The target is a DUF427 domain-containing protein, or possibly just one domain of it. The site in play is a patch of helix, strand and loop that mixes aromatic side chains with charged ones, and the binder is a nanobody. All structures and binding effects here are computed, and none has been tested at the bench.

Target: MPKAIWNGAVLAESDRTVVVENNHYFPADTINKEYFTDSNTHTTCPWKGVASYYSIEVDGQINKDAAWYYPSTKEKAKNIEGYVAFWKGVKVEA

Starting nanobody: QVQLVESGGGSVQAGGSLRLSCAASGRTFIIDSMAWFRQAPGKERENVAVIELSDGSAYYAESVKGRFTISRDNAKNTVYLQMNSLKPEDTAVYYCAADRLSGWLLRYESNADYWGQGTQVTVSS

Predicted complex (target, then binder):
Amino acid sequence: MPKAIWNGAVLAESDRTVVVENNHYFPADTINKEYFTDSNTHTTCPWKGVASYYSIEVDGQINKDAAWYYPSTKEKAKNIEGYVAFWKGVKVEA
Amino acid sequence: QVQLVESGGGSVQAGGSLRLSCAASGRTFIIDSMAWFRQAPGKERENVAVIELSDGSAYYAESVKGRFTISRDNAKNTVYLQMNSLKPEDTAVYYCAADRLSGWLLRYESNADYWGQGTQVTVSS
């Protein structure tokens, strides 16, 4: 069962992840939102849409912009709309 | 602590309109999104609409798209649900919910941090 781990904390765990471009996208109802804070960072993917970001905070340590999601995807990425993916040292164990 | 109070429910004929309000009070600066849910007799509670308080962007359930509009008035800490072209199937208790995070996590009731007590909407044929 895929899980995302950073600094000893499980940030998400689900067997319903969707893999796109080697990233596990976790359903929005499976994140442990106590570790998440909003970010004002946005990036644009030509075929997925505009990504929004969360920062991760565990035990007072902050990993800025370590999670991303597409709140409103383009057509080819509808299957991951609102799903959360991780980078910047967050380990995803399959 | 955040408190949510719904108002504006009532009875209306099919094809009619109603406007629901949800006033937030308490530590309202900690919430970033709000939503409407509804529960019809004998059915599970379902999401109707979500609004991001920072920019007003909205998500709608398919069953209400084109008929319902969620909006906000941040100065009053209030969100609204304008319900047009009402059908008997829209009969339910309507609940307001709030969440600390953006990202339309409030499409899922398990992500709601705060709930109102609900307001009855009845649509007669």

Residues are numbered sequentially along each chain, with no antibody scheme. The nanobody starts out binding mainly through CDR3: its Asp99 and Asp113 form salt bridges with the target's Lys33, and its Leu101 rests against the target's Lys33, Phe36 and Thr37. Each candidate is built on the best design so far and compared with it.

The binder's Gly103, in CDR3, only grazes the target's Tyr54 and Tyr69. Before G103I goes on an order sheet, does it hurt binding?

Prediction: Yes, binding suffers. The model finds no convincing placement for the nanobody, perhaps because a branched side chain crowds the loop.

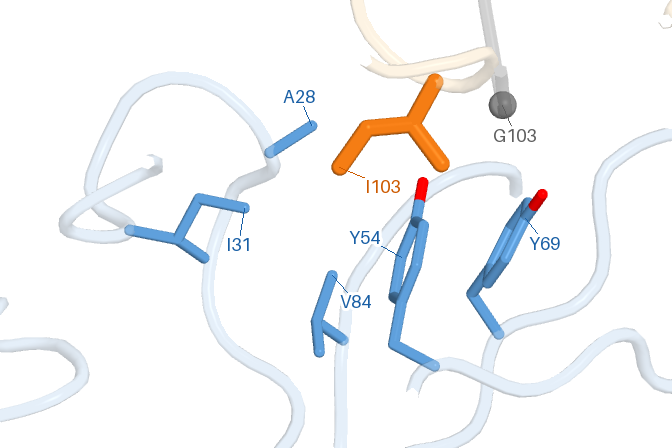
G103I near the target's Tyr54 and Tyr69, with the old residue gray, the new one orange and target residues blue. Here and below, any dashes link polar atoms that lie close in one sampled model; the text counts only contacts that most of the models share.

In what direction, if any, would G103Y move binding, with a ring offered to those same lightly touched tyrosines?

Prediction: Downward. The pose is again uncertain, so there is no evidence that the rings can stack.

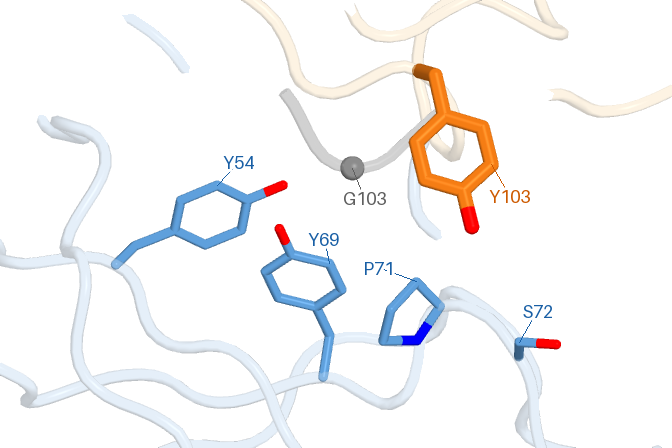
G103Y laid onto the earlier pose, near the target's Tyr54, Tyr69 and Pro71.

The binder's Asn111, also in CDR3, hydrogen-bonds through its backbone to the target's Lys33. Does N111W raise, lower or preserve binding?

Prediction: It raises it greatly. Trp111 keeps that bond, adds one to the backbone of the target's Ala28, and packs against its Ile31, Lys33, Phe36 and Tyr54. The binder's Leu105 shifts from the target's Ala28 and Ile31 to its Tyr54, Tyr69 and Gly82. The large ring probably fills a hydrophobic patch that asparagine cannot cover. N111W is carried forward.

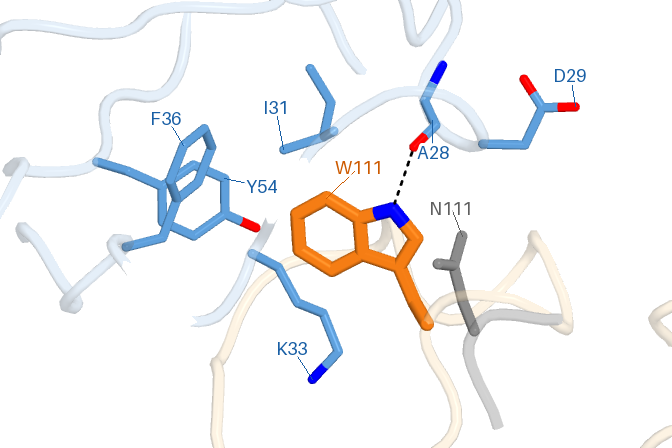
N111W among the target's Ala28, Ile31, Lys33, Phe36 and Tyr54.

The binder's Ser102, in CDR3, makes backbone hydrogen bonds to the target's Asp38 and Tyr54, and its hydroxyl also bonds to Asp38. Does S102V help or hurt?

Prediction: It hurts. The backbone bonds survive, but valine merely leans on Asp38. Replacing a hydrogen-bond donor with a greasy group beside a carboxylate is the likely cost.

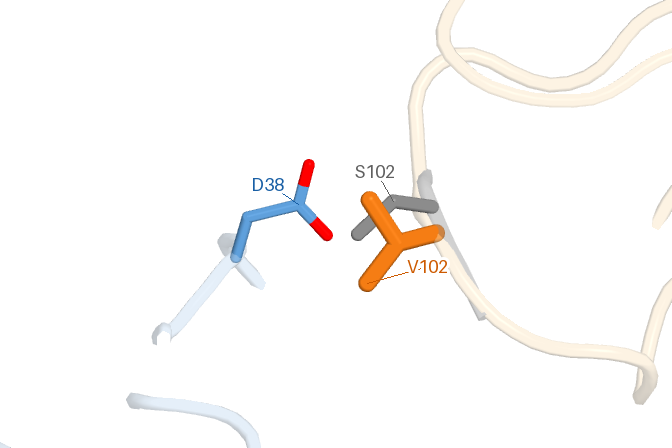
S102V beside the target's Asp38.

Back at the binder's Gly103, which skims the target's Tyr54 and Tyr69, what is the impact of G103W on binding strength?

Prediction: It decreases sharply. No reliable pose emerges, which suggests the loop cannot accommodate this side chain either.

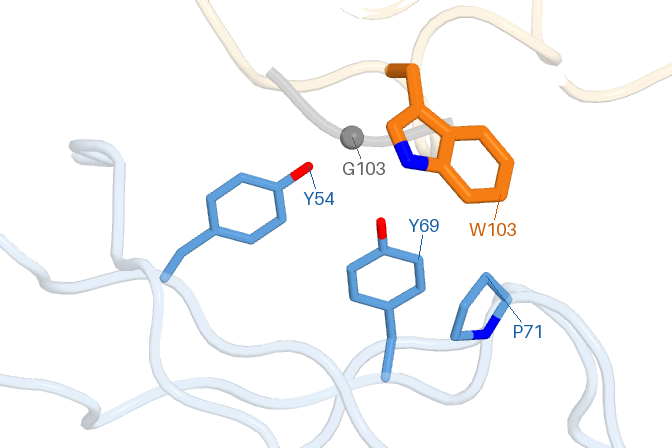
G103W laid onto the earlier pose, near the target's Tyr54, Tyr69 and Pro71.

The binder's Tyr108, in CDR3, lies against the target's Ala28. Does Y108F weaken or strengthen the association?

Prediction: It weakens it greatly, and the model loses confidence in the pose. Only a hydroxyl is removed, so that group may matter, though the packing contact does not explain why.

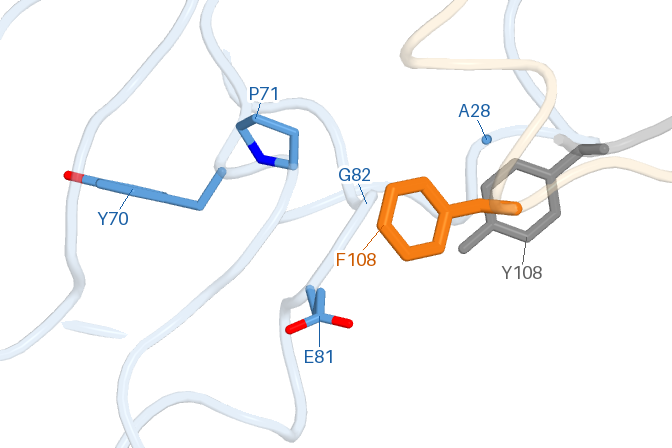
Y108F laid onto the earlier pose, near the target's Ala28, Glu81 and Gly82.

The binder's Arg107, in CDR3, forms a salt bridge with the target's Glu81. Suppose we order R107K: does it hurt binding?

Prediction: No, it is essentially neutral. Lysine keeps the bridge and adds a hydrogen bond to the backbone of the target's Pro71. Either positive side chain seems to serve, and arginine stays.

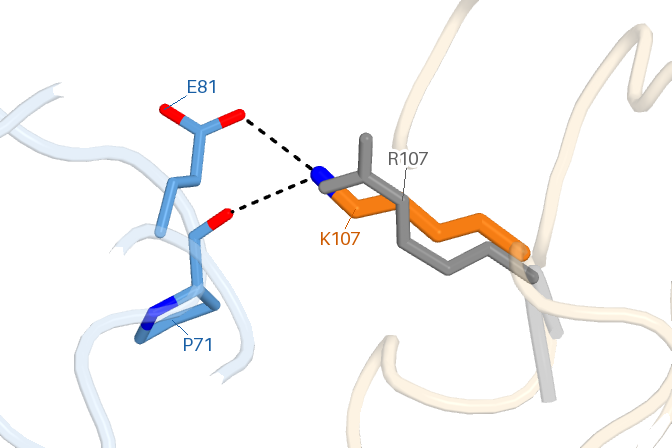
R107K with the target's Pro71 and Glu81.

Which way, if any, would G103S move binding, given the glycine's faint contact with the target's Tyr54 and Tyr69?

Prediction: Steeply downward. Serine hydrogen-bonds to both tyrosines, but the binder's Ser102 loses its side-chain bond to the target's Asp38 and its backbone bond to Tyr54, which the binder's Leu105 also leaves. Even a small side chain appears to distort the loop, so new bonds come at the neighbours' expense.

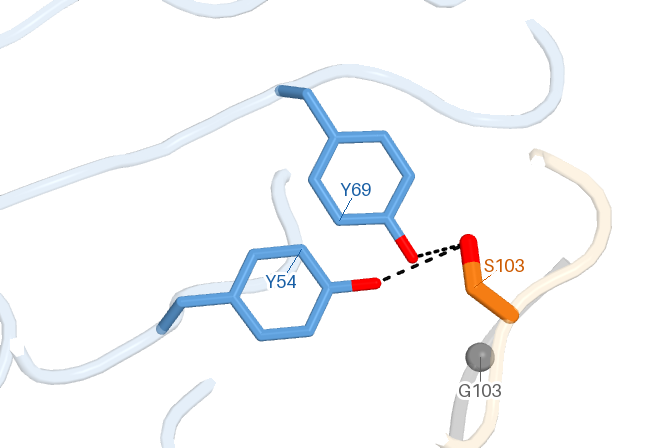
G103S with the target's Tyr54 and Tyr69.

The binder's Leu105, in CDR3, sits against the target's Tyr54, Tyr69 and Gly82. Is binding raised, lowered or preserved by L105R?

Prediction: It is lowered a great deal, with no trustworthy pose. A charge is probably hard to bury on this largely aromatic surface.

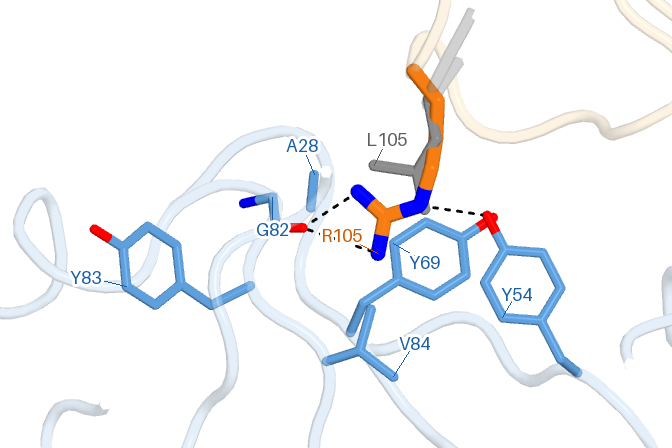
L105R near the target's Tyr54, Tyr69 and Gly82.

Over in CDR1, the binder's Asp32 sits close to the target's Asp38, another negative charge. Does D32K help or hurt?

Prediction: It helps. Lys32 forms a salt bridge with Asp38, and the gain plausibly comes from replacing repulsion with a complementary charge. D32K joins N111W in the best design so far.

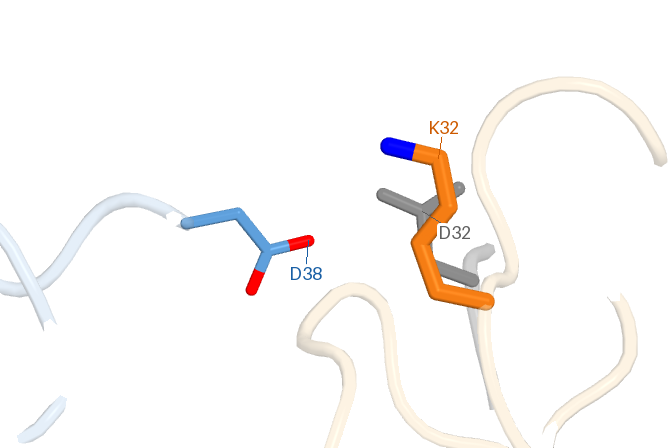
D32K beside the target's Asp38.

The binder's Tyr108 still rests on the target's Ala28. How does Y108R affect binding strength?

Prediction: It decreases sharply. Arginine finds no lasting contact. The binder's Trp111 now packs on the target's Ala28 but loses its hydrogen bond there and its contact with Phe36, and the binder's Arg100 loses its bond to that phenylalanine's backbone. Tyrosine may help hold the surrounding loop in place.

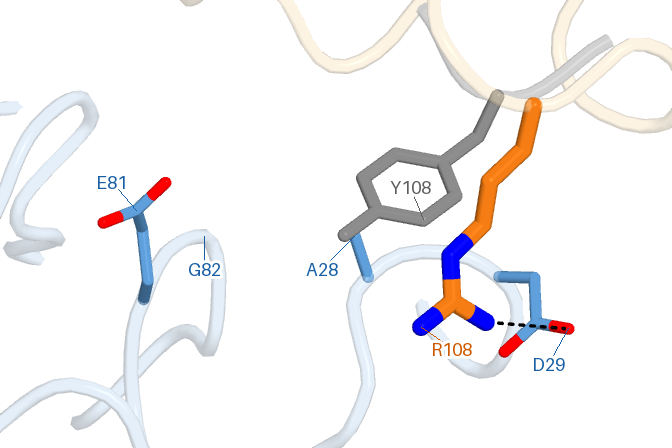
Y108R near the target's Ala28, Asp29, Glu81 and Gly82.

The binder's Phe29, in CDR1, has no consistent contact with the target. Does F29S weaken or strengthen the association?

Prediction: It does neither. Serine also stays clear of the target, so the position seems to contribute little. Phenylalanine is kept.

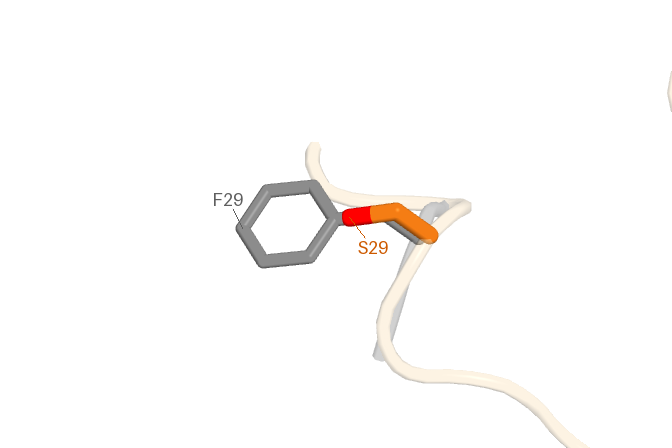
F29S, with no target residue close enough to draw.

The binder's Arg107 pairs with the target's Glu81. If R107W goes on the order sheet, does it hurt binding?

Prediction: Yes, binding suffers. Tryptophan gives up the salt bridge and settles on nothing else. Since lysine is tolerated, positive charge looks like the useful property here.

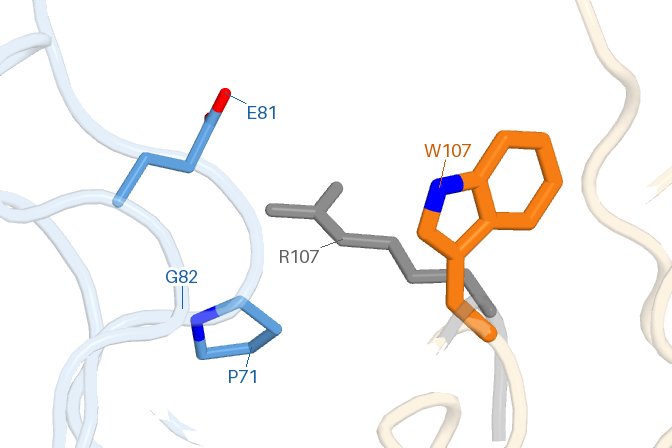
R107W near the target's Pro71, Glu81 and Gly82.

The binder's Lys32 bridges to the target's Asp38. In what direction, if any, would K32R move binding?

Prediction: It stays put, even though arginine hardly reaches Asp38. Removing the original negative charge, or simply having a positive one nearby, may matter more than a direct bridge. Lysine remains.

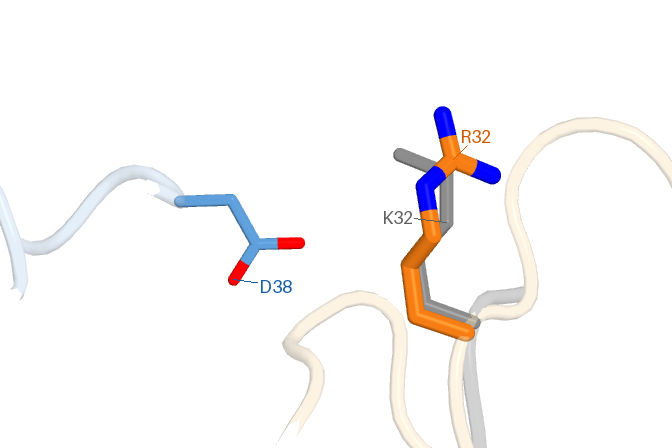
K32R beside the target's Asp38.

With Lys32 now in the binder, its Gly103 still just brushes the target's Tyr54 and Tyr69. Does G103S raise, lower or preserve binding in this setting?

Prediction: It lowers it greatly again. Serine hydrogen-bonds to Tyr54, and the contacts do not explain the loss. With every replacement faring worse, the loop may need a backbone shape or a tight fit that only glycine allows.

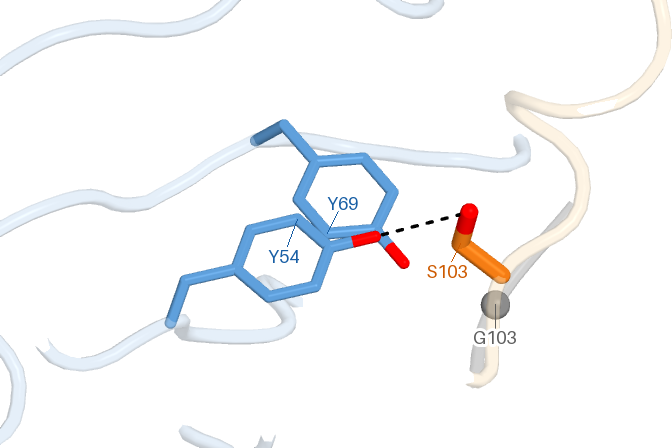
G103S with the target's Tyr54 and Tyr69.

The binder's Trp111 packs against the target's Ile31, Lys33, Phe36 and Tyr54, and hydrogen-bonds to Ala28 and Lys33. Does the reversion W111N help or hurt?

Prediction: It hurts. Asparagine makes both hydrogen bonds but packs only on Lys33, and the binder's Leu105 slides from the target's Tyr54, Tyr69 and Gly82 to its Ile31 and Lys33. This points to the ring's packing as tryptophan's main advantage.

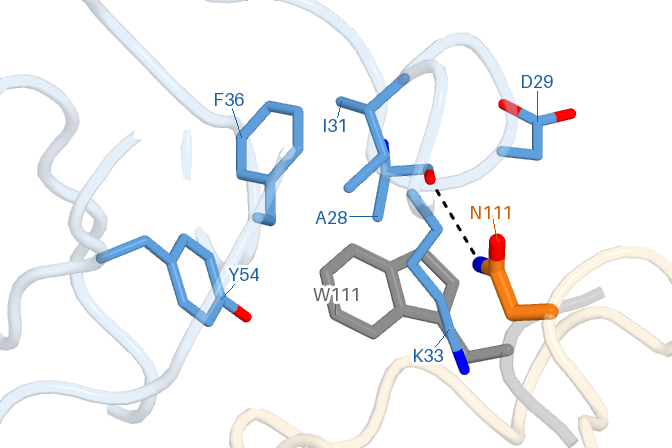
W111N among the target's Ala28, Ile31, Lys33, Phe36 and Tyr54.

What does W111Q do to binding strength, when a longer amide takes the ring's place against the target's Ile31, Lys33, Phe36 and Tyr54?

Prediction: It decreases steeply. Glutamine retains only the backbone bond to Lys33, and the binder's Leu105 again leaves the target's tyrosines for Ile31. Extra length apparently cannot substitute for a broad, flat surface.

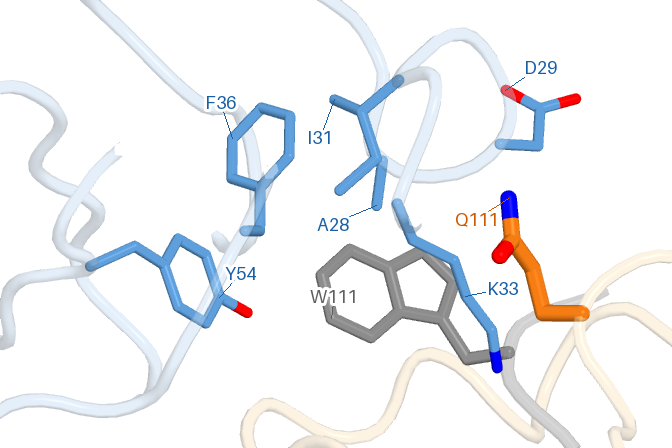
W111Q among the target's Ala28, Ile31, Lys33, Phe36 and Tyr54.

The binder's Glu52, in CDR2, makes no persistent contact with the target. Does E52Q weaken or strengthen the association?

Prediction: It strengthens it greatly. Gln52 makes no steady contact either, but CDR3 gains hydrogen bonds: from the backbone of Trp104 to the target's Tyr69, and from Arg107 and Tyr108 to the backbones of the target's Pro71 and Glu81, respectively. The binder's Leu105 loses touch with the target's Tyr54. The effect looks indirect, perhaps because removing a charge lets CDR3 settle differently. E52Q is carried forward.

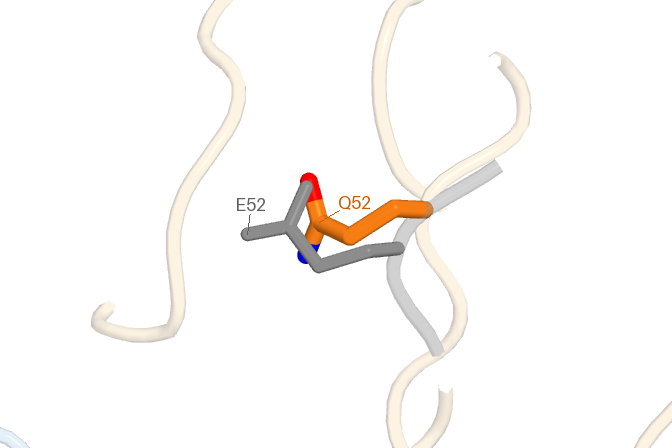
E52Q, with no target residue close enough to draw.

The binder's Trp111 now covers the target's Ala28, Ile31, Lys33, Phe36 and Tyr54. Before ordering W111L, would you expect it to hurt binding?

Prediction: Yes, binding suffers badly. Leucine keeps the backbone bond to Lys33 but packs only on the target's Asp29. The binder's Lys32 loses its salt bridge, and its Trp104 and Leu105 let go of the target's Tyr69. Hydrophobicity alone seems insufficient without tryptophan's size and shape.

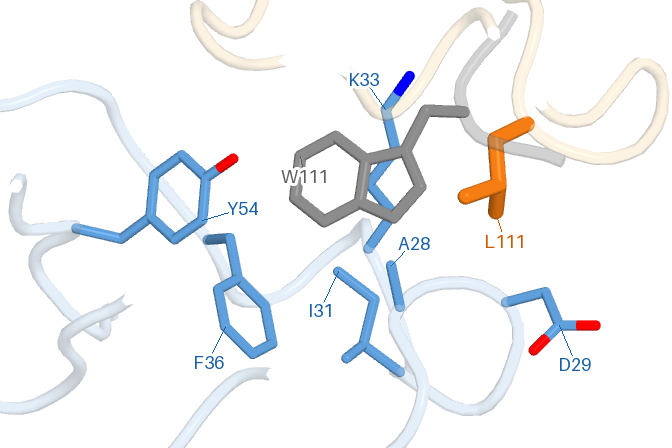
W111L among the target's Asp29, Ile31, Lys33, Phe36 and Tyr54.

The best design overall is D32K+E52Q+N111W. It is predicted to bind far better than the starting nanobody, with a confidently modelled interface.

Final nanobody: QVQLVESGGGSVQAGGSLRLSCAASGRTFIIKSMAWFRQAPGKERENVAVIQLSDGSAYYAESVKGRFTISRDNAKNTVYLQMNSLKPEDTAVYYCAADRLSGWLLRYESWADYWGQGTQVTVSS

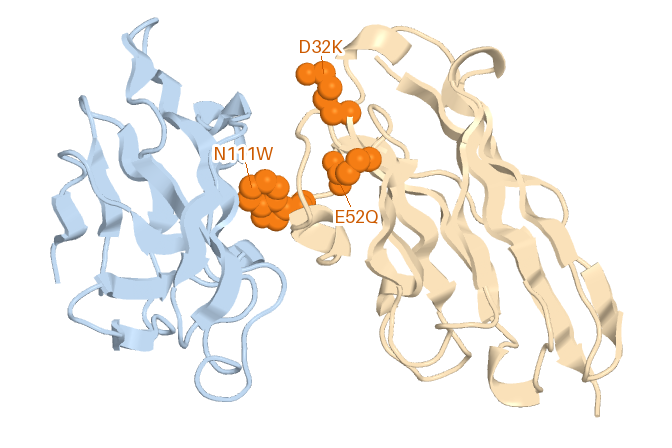
The final complex, with the target pale blue, the binder pale orange and the changed side chains as orange spheres.

The predictions favor an interface carried by CDR3, with tryptophan at binder position 111 covering the target's Ala28, Ile31, Lys33, Phe36 and Tyr54. Around it, they favor the binder's Ser102 for its hydroxyl bond to the target's Asp38, a nonpolar Leu105 against the target's Tyr69 and Gly82, and Tyr108 with both ring and hydroxyl intact. The binder's Asp99, Arg100, Leu101, Trp104 and Asp113 also hold the target in the model, though none is varied here.

For charge, the predictions favor lysine or arginine at binder positions 32 and 107, facing the target's Asp38 and Glu81, and neutral glutamine over glutamate at binder position 52. They argue against an acid facing the target's Asp38, arginine at binder positions 105 or 108, a smaller residue at 111, and replacing the binder's Gly103, even when the replacement makes hydrogen bonds of its own.